Fitting a nanobody to a TfoX/Sxy family protein

How can a binder cover a surface where greasy side chains lie among acidic ones? Burying the first is favorable, while stripping water from the second is costly. A site on a TfoX/Sxy family protein from Xanthomonadaceae poses this problem to a nanobody. Every structure and binding outcome here is computed rather than measured.

Target: MSADLIGHLRDLFAPMGTLTARAMFGGHGLYLDGLLVGVFIEDALYLKVDAHTQPDFEAAGCAPYVYGLTDKPLTMSYWSVPEDAMDSPQAMQPWARRAIEAALRKPVKKPAARKPRGRTR

Starting nanobody: QLQLVESGGGLVQPGGSLRLSCEASGFFFGLNRMAWYRQAPGKQRELVAFISIGGRAEYADSVKGRFTISRDNAKNTVYLQMNSLRPEDTAIYYCAKIKQPGSPGDVAYWGKGTPVTVSS

Folding the sequences together gives this model.
């Protein structure tokens, strides 16, 4: 991901936290203060959505990122944003907030615990 | 206010060249796909060239090898270099901001247009 693109995304999400990007599934995962809230893939932004927030995205005319085979596409829990949300950080805030809420409801992967070596009790 | 302002059109002889510019304002230019369309008299508006956020270009078959789309994110500007112009390239050329997410056919905003006339 170019420095120019990551800079623009950082500016768009600035009120919500510090944005970072990590390579993920043919695109980039987008993290706000370490929380995975979206993906940038196939030249577009998608935000994390769950059953609680999906009706708001549907009502705004958003669509899920369809990932998969031609006959049975895999649906990720990531949806496009309304056109105006890309225009300013203020317009993005309500959508970013919904993505944060959806991400917080999903269990966070815990670091793997190391098994102790050489002792039993 | 969102604006797309095209310039660089004019009258040119067959075989000549023109460079169109489209200066954008009122949105994050670097987060948007852009395109050029054209509309000849009596015809429907048609896609000419598309450019992704990362700079990948796609072209209509009728202009491949003659036209080059490019972008300069520091200047919020998209360009169309038109070489080997033909009378059938005569049209009003429109800059377009492409919807998120979308194909080149999903235009969010149109520019005012800049006329191009190719005539001997």
């Amino acid at each position: 991901m170019s420095a120019d693109l990551i800079g623009h995304l950082r500016d768009l999400f600035a009120p919500m936290g510090t944005l970072t990007a990590r390579a993920m599934f043919g695109g980039h995962g987008l993290y706000l203060d370490g929380l995975l809230v979206g993906v940038f893939i196939e030249d577009a932004l998608y935000l994390k959505v769950d059953a609680h927030t999906q009706p708001d995205f549907e009502a705004a005319g958003c669509a899920p990122y369809v990932y998969g085979l031609t006959d049975k596409p895999l649906t990720m829990s990531y949806w496009s944003v309304p056109e105006d949300a890309m225009d300013s950080p203020q317009a993005m805030q309500p959508w970013a907030r919904r993505a944060i809420e959806a991400a917080l409801r999903k269990p966070v992967k815990k670091p793997a615990a190391r098994k102790p070596r050489g002792r039993t009790r | 206010q969102l604006q797309l302002v095209e310039s660089g059109g004019g009258l040119v002889q067959p075989g000549g060249s023109l460079r169109l510019s489209c200066e954008a304002s009122g949105f994050f230019f670097g987060l948007n796909r852009m395109a050029w369309y054209r509309q000849a008299p009596g015809k429907q508006r048609e896609l000419v060239a598309f450019i992704s956020i990362g700079g990948r270009a796609e072209y209509a078959d009728s202009v491949k090898g003659r036209f080059t789309i490019s972008r300069d994110n520091a200047k919020n500007t998209v360009y169309l270099q038109m070489n080997s112009l033909r009378p059938e390239d005569t049209a009003i050329y429109y800059c377009a901001k492409i919807k998120q997410p979308g194909s080149p056919g999903d235009v969010a905003y149109w520019g005012k247009g800049t006329p191009v006339t190719v005539s001997s």

Numbering is sequential along each chain. Replacements are made in the parent, the best nanobody so far, and the residues they touch belong to the target.

Trial 1. Binder Lys97 in CDR3 forms salt bridges with target Glu83 and Asp87, and Lys99 grazes Glu83. Is K97R with K99N affinity-enhancing, affinity-reducing or affinity-neutral?

Prediction: Affinity-reducing, so the parent stays. No reliable pose emerges to show which replacement is responsible.

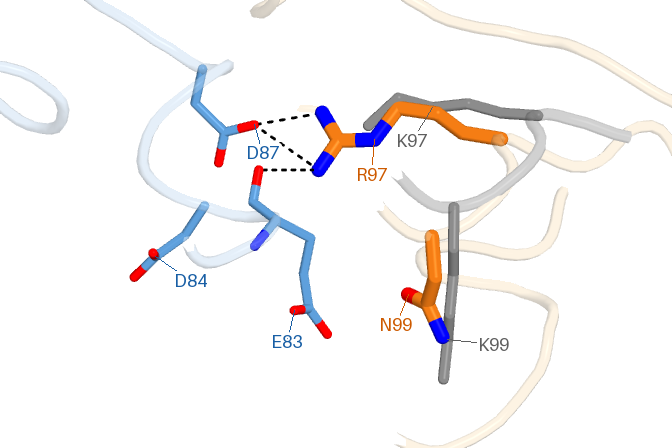
K97R and K99N near target Glu83 and Asp87, with old side chains gray, new ones orange and target residues blue. These views use one predicted model apiece and draw its polar contacts as dashes; the text follows the consensus of the predictions, so the two can differ.

Trial 2. Gly30 in CDR1 lightly touches target Leu5 and His8. Would one anticipate G30R to bind less well than the parent?

Prediction: Yes, weaker binding is anticipated. The variant cannot be placed confidently and is dropped. Arginine may need more room than the target helix allows.

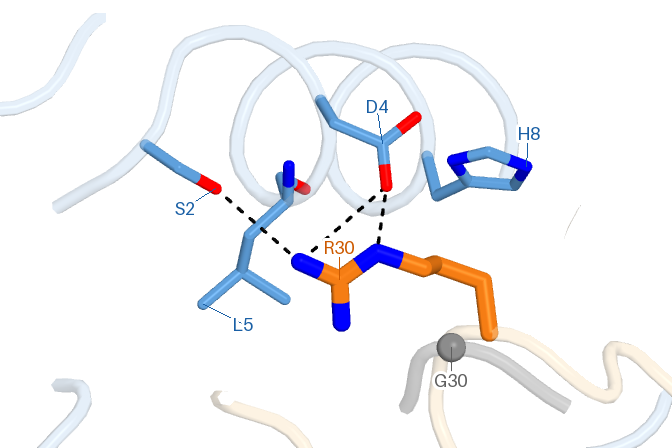
G30R near target Asp4, Leu5 and His8.

Trial 3. In CDR3, Gln100 rests on target Met86 and hydrogen-bonds through its backbone to Glu83, while Pro101 lies against Tyr46 and Ser80. Should I expect Q100N with P101G to leave binding intact, or change it?

Prediction: Change it, much for the better, and both are carried forward. Asn100 keeps the old contacts, adds Ala44 and Leu45, and hydrogen-bonds to the Leu45 backbone. Gly101 only brushes Ala44 and Tyr46. A more flexible loop may let the shorter amide meet the target strand, though neither replacement is tested alone.

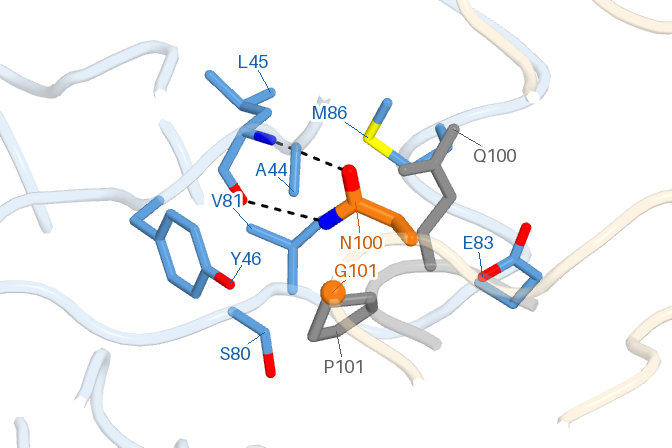
Q100N and P101G near target Ala44, Leu45, Tyr46 and Met86.

Trial 4. Asn32 in CDR1 scarcely reaches target Glu83. Does N32H enhance affinity, reduce it or leave it unchanged?

Prediction: It enhances affinity and joins the parent. His32 lies against target Met86, whose nonpolar side chain probably suits a ring better than a small amide.

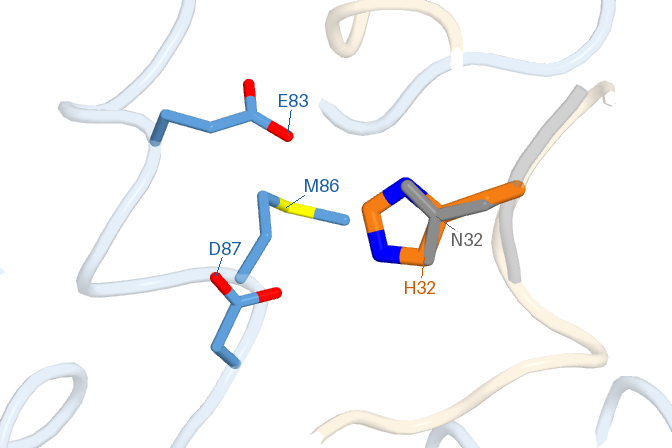
N32H near target Glu83, Met86 and Asp87.

Trial 5. Binder Gly30 skims target Leu5 and His8, and Gly101 skims Ala44 and Tyr46. Would one anticipate weaker binding from G30F with G101L?

Prediction: Yes, far weaker, and the parent stands. No dependable pose is found. Either bulky side chain could crowd the interface or restrict a bend that glycine permits.

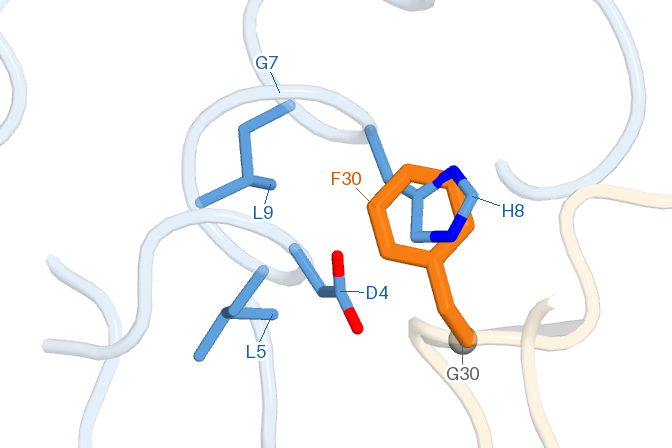
G30F laid onto the parent's pose, near target Leu5 and His8.

Trial 6. In CDR1, Phe27 touches target Asp87, and Phe28 touches Asp11, Leu12, Asp87 and Pro89. Should I expect F27L with F28K to preserve binding, or change it?

Prediction: Change it, for the better, giving a new parent. Leu27 still meets Asp87. Lys28 retains its predecessor's partners, adds His8 and hydrogen-bonds through its backbone to Asp87. Binder His32 gains packing and a hydrogen bond with Asp87, and Lys97 settles against Glu83. Lysine's hydrocarbon stem and positive tip plausibly suit this greasy, acidic patch, but the credit belongs to the pair.

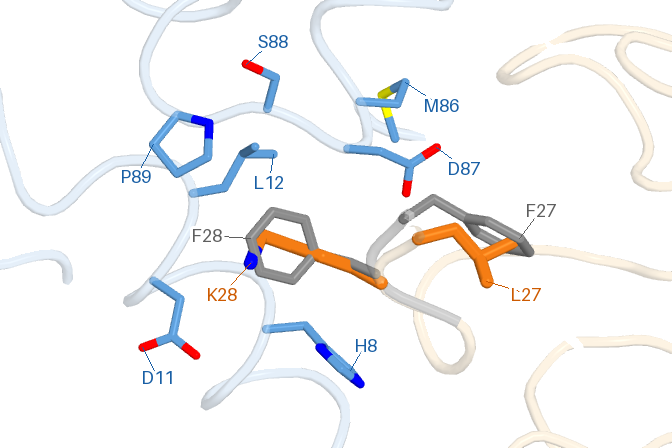
F27L and F28K near target His8, Asp11, Leu12 and Asp87.

Trial 7. Phe29 in CDR1 grazes target His8. Ile53 in CDR2 sits against Phe40 and Asp43, with a backbone hydrogen bond to Asp43. Is F29N with I53Y affinity-enhancing, affinity-reducing or affinity-neutral?

Prediction: Strongly affinity-reducing, so neither is kept. Asn29 meets His8 and Tyr53 adds Leu5 and Met86, yet binder Lys28 loses His8, Asp11 and Leu12. The new contacts may come at the price of displacing CDR1.

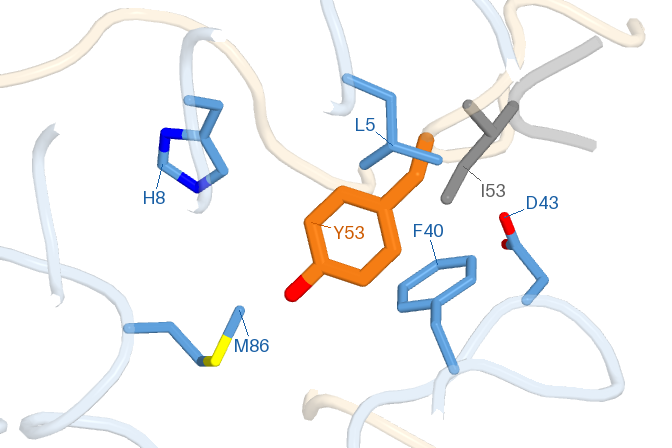
I53Y near target Leu5, Phe40, Asp43 and Met86.

Trial 8. Leu31 in CDR1 nestles among target His8, Leu9 and Met86. His32 touches Met86 and hydrogen-bonds to Asp87. Would one anticipate L31F with H32S to bind less well?

Prediction: Yes, much less well, and both are discarded. Phe31 additionally reaches Leu5 and Leu12, but Ser32 holds no lasting contact, and binder Lys28 loses Asp11, Leu12 and its bond to Asp87. Extra bulk, the missing histidine or both could be responsible.

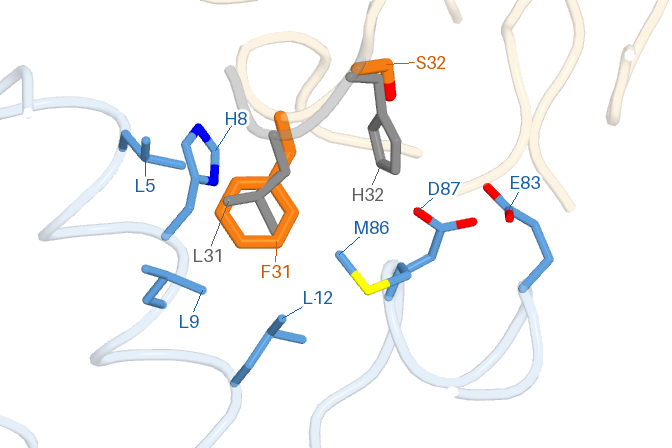
L31F and H32S near target His8, Leu12, Met86 and Asp87.

Trial 9. Binder Leu31 contacts target His8, Leu9 and Met86, while Lys99 just brushes Gly61 and Glu83. Should I expect L31V with K99Q to leave binding intact, or change it?

Prediction: Change it, much for the worse, so the parent remains. Val31 trades Leu9 for Leu5, Gln99 only grazes Glu83, and binder Leu27 and Lys28 shed contacts. Valine may be too short for this hydrophobic patch, although the lost positive charge could also matter.

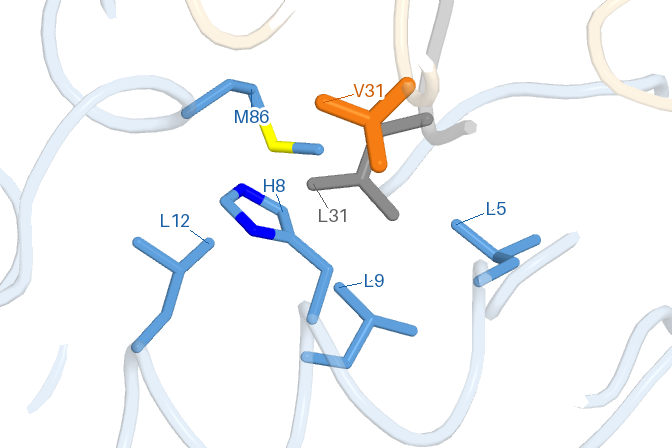
L31V near target Leu5, His8, Leu9 and Met86.

Trial 10. Binder Leu31 again starts against target His8, Leu9 and Met86. Is L31R alone affinity-enhancing, affinity-reducing or affinity-neutral?

Prediction: Sharply affinity-reducing, and it is rejected. No convincing pose results, probably because a charged group is costly to bury among leucine and methionine side chains.

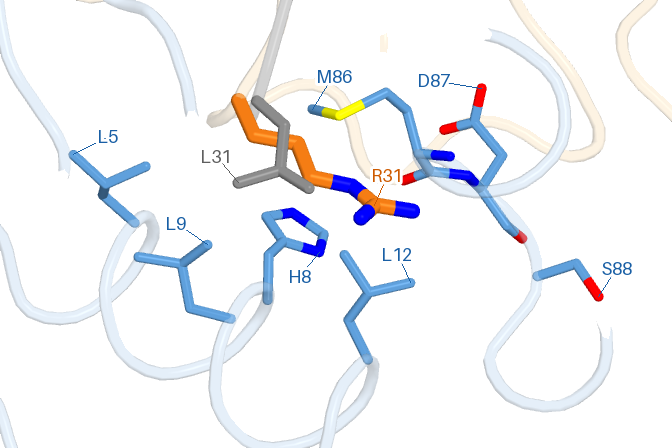
L31R laid onto the parent's pose, near target His8, Leu9 and Met86.

Trial 11. Binder Ile53 touches target Phe40 and hydrogen-bonds through its backbone to Asp43. Would one anticipate weaker binding from I53Y by itself?

Prediction: Yes, far weaker, so isoleucine stays. Tyr53 again adds Leu5 and Met86, this time losing the bond to Asp43, and binder Lys28 lets go of Leu12 and Asp87. Tyrosine is thus harmful without F29N, perhaps because its ring shifts how the nanobody sits.

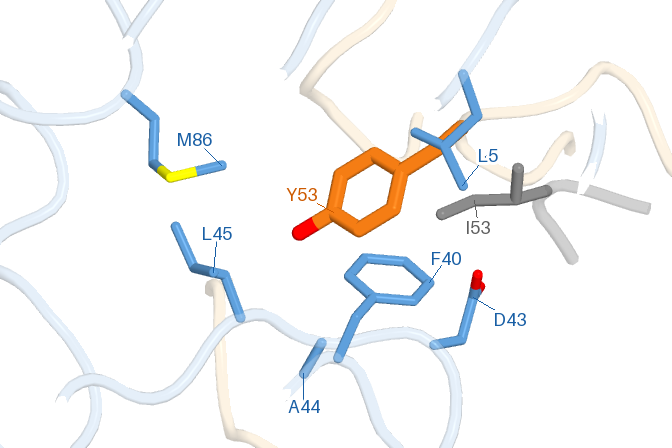
I53Y near target Leu5, Phe40, Asp43 and Leu45.

Trial 12. In the present parent, Gly30 makes a backbone hydrogen bond to target His8. Should I expect G30Y to preserve binding, or change it?

Prediction: Change it, for the worse, and glycine is retained. Tyr30 leans on His8 without that bond, while binder Lys28 loses His8 and Asp11, and Ile53 loses Phe40. Glycine likely allows a close backbone approach that side chains obstruct.

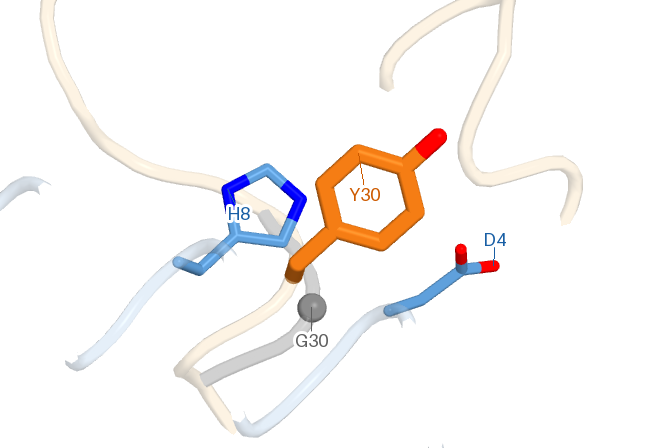
G30Y near target Asp4 and His8.

Trial 13. Ser52 in CDR2 has slight contact with target Asp43, as Ile98 in CDR3 has with Glu83. Does S52N with I98R enhance affinity, reduce it or leave it unchanged?

Prediction: It greatly reduces affinity and is set aside. Asn52 presses against Asp43, Arg98 finds no stable partner, and binder Lys28 loses Leu12 and Asp87. The local contacts do not explain so large a decline.

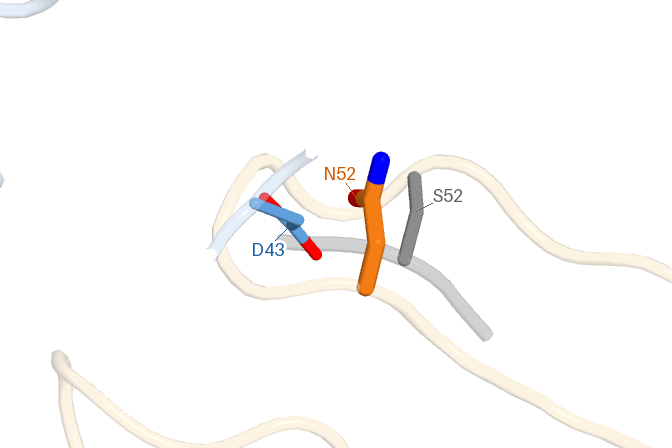
S52N beside target Asp43.

Trial 14. Binder Leu27 rests on target Asp87, and Ile53 on Phe40 and Asp43. Would one anticipate L27F with I53G to bind less well than the parent?

Prediction: Yes, far weaker binding is anticipated, and neither is adopted. Phe27 keeps Asp87, but Gly53 makes no sustained contact and binder Lys28 loses His8, Asp11 and Leu12. A new salt bridge from binder Arg56 to Asp43 does not compensate. Uncovering Phe40 is a plausible cause, though not an isolated one.

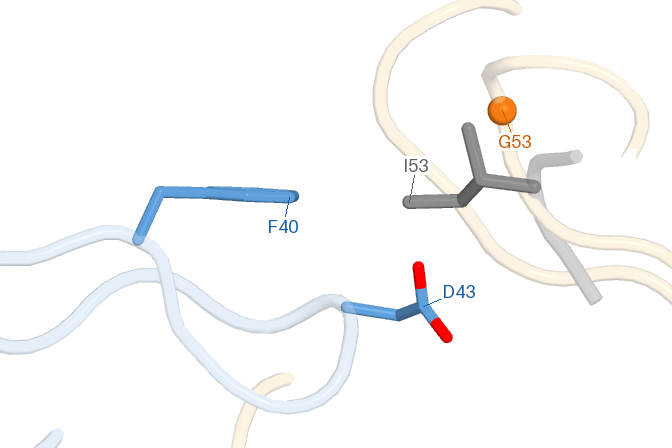
I53G near target Phe40 and Asp43.

Trial 15. Binder Asn100 fits against target Ala44, Leu45 and Met86, hydrogen-bonding to the Leu45 backbone and to Glu83. Should I expect N100D to leave binding intact, or change it?

Prediction: Change it, greatly for the worse, so asparagine stays. The variant has no trustworthy pose. Aspartate is similar in shape, but its side chain cannot donate a hydrogen bond, and nearby target Asp43 and Glu83 probably repel it.

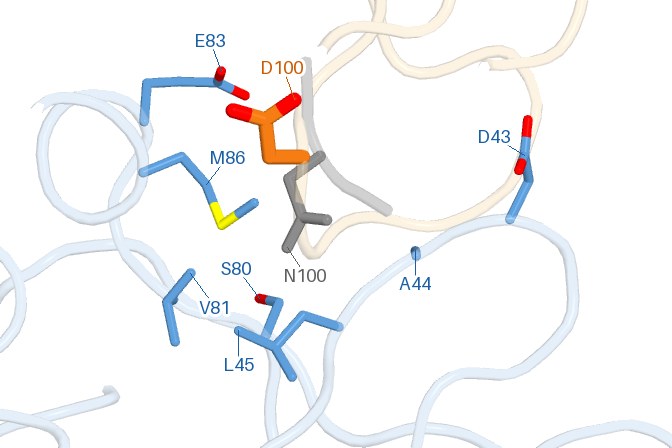
N100D near target Asp43, Leu45, Glu83 and Met86.

Trial 16. Binder Leu27 touches target Asp87, and the Gly30 backbone bonds to His8. Is L27H with G30N affinity-enhancing, affinity-reducing or affinity-neutral?

Prediction: Strongly affinity-reducing, leaving the parent in place. His27 keeps Asp87 and Asn30 touches and hydrogen-bonds to His8. However, binder Lys28 loses His8 and its bond to Asp87, and His32 loses its packing against Asp87. This fits a need for glycine at position 30, although His27 may contribute.

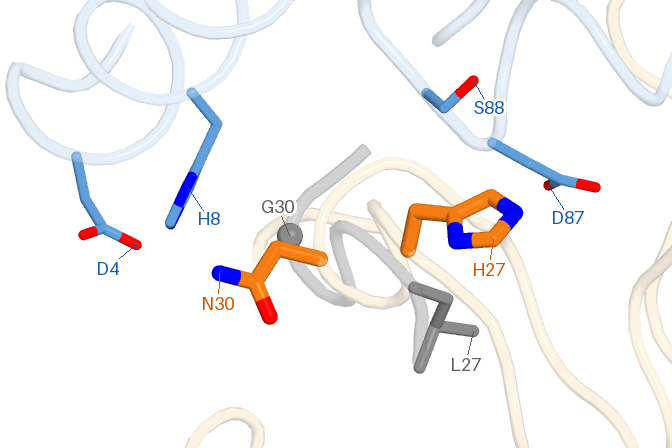
L27H and G30N near target His8 and Asp87.

The best design overall comes from trial 6. It carries F27L, F28K, N32H, Q100N and P101G and is predicted to bind far better than the starting nanobody, through a confidently modelled interface.

Final nanobody: QLQLVESGGGLVQPGGSLRLSCEASGLKFGLHRMAWYRQAPGKQRELVAFISIGGRAEYADSVKGRFTISRDNAKNTVYLQMNSLRPEDTAIYYCAKIKNGGSPGDVAYWGKGTPVTVSS

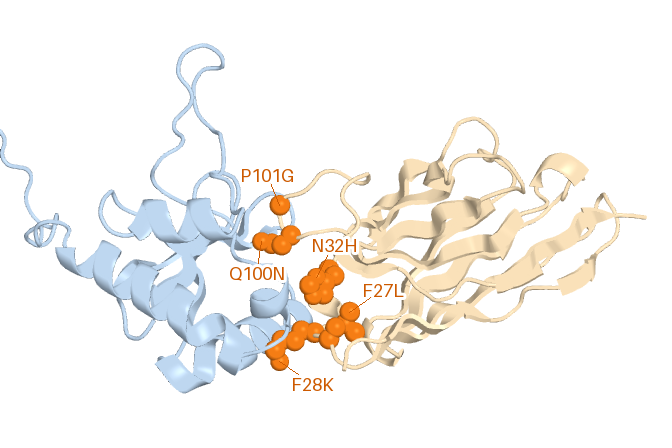
The final complex, with the target pale blue, the binder pale orange and side chains that differ from the start as orange spheres.

What does this target want from a binder? In CDR1, the predictions favor glycine at 30, bonding to target His8, a leucine-sized hydrophobe at 31 against Leu9 and Met86, and histidine at 32 spanning Met86 and Asp87. They favor Leu27 and Lys28 as a pair, and Lys28 loses contacts in many poorer variants. In CDR2, they favor a medium aliphatic residue, Ile53, against target Phe40 and Asp43. In CDR3, they favor the neutral amide of Asn100 at the target's Leu45 backbone, accompanied by Gly101, with Lys97 retained opposite Glu83 and Asp87.

The predictions argue against side chains at 30, a positive charge at 31, tyrosine at 53 and an acid at 100. Paired replacements also cast doubt on resizing Leu31 or trimming Ile53 to glycine. Extra contacts at one position appear to be worth little when they unseat the rest of the interface.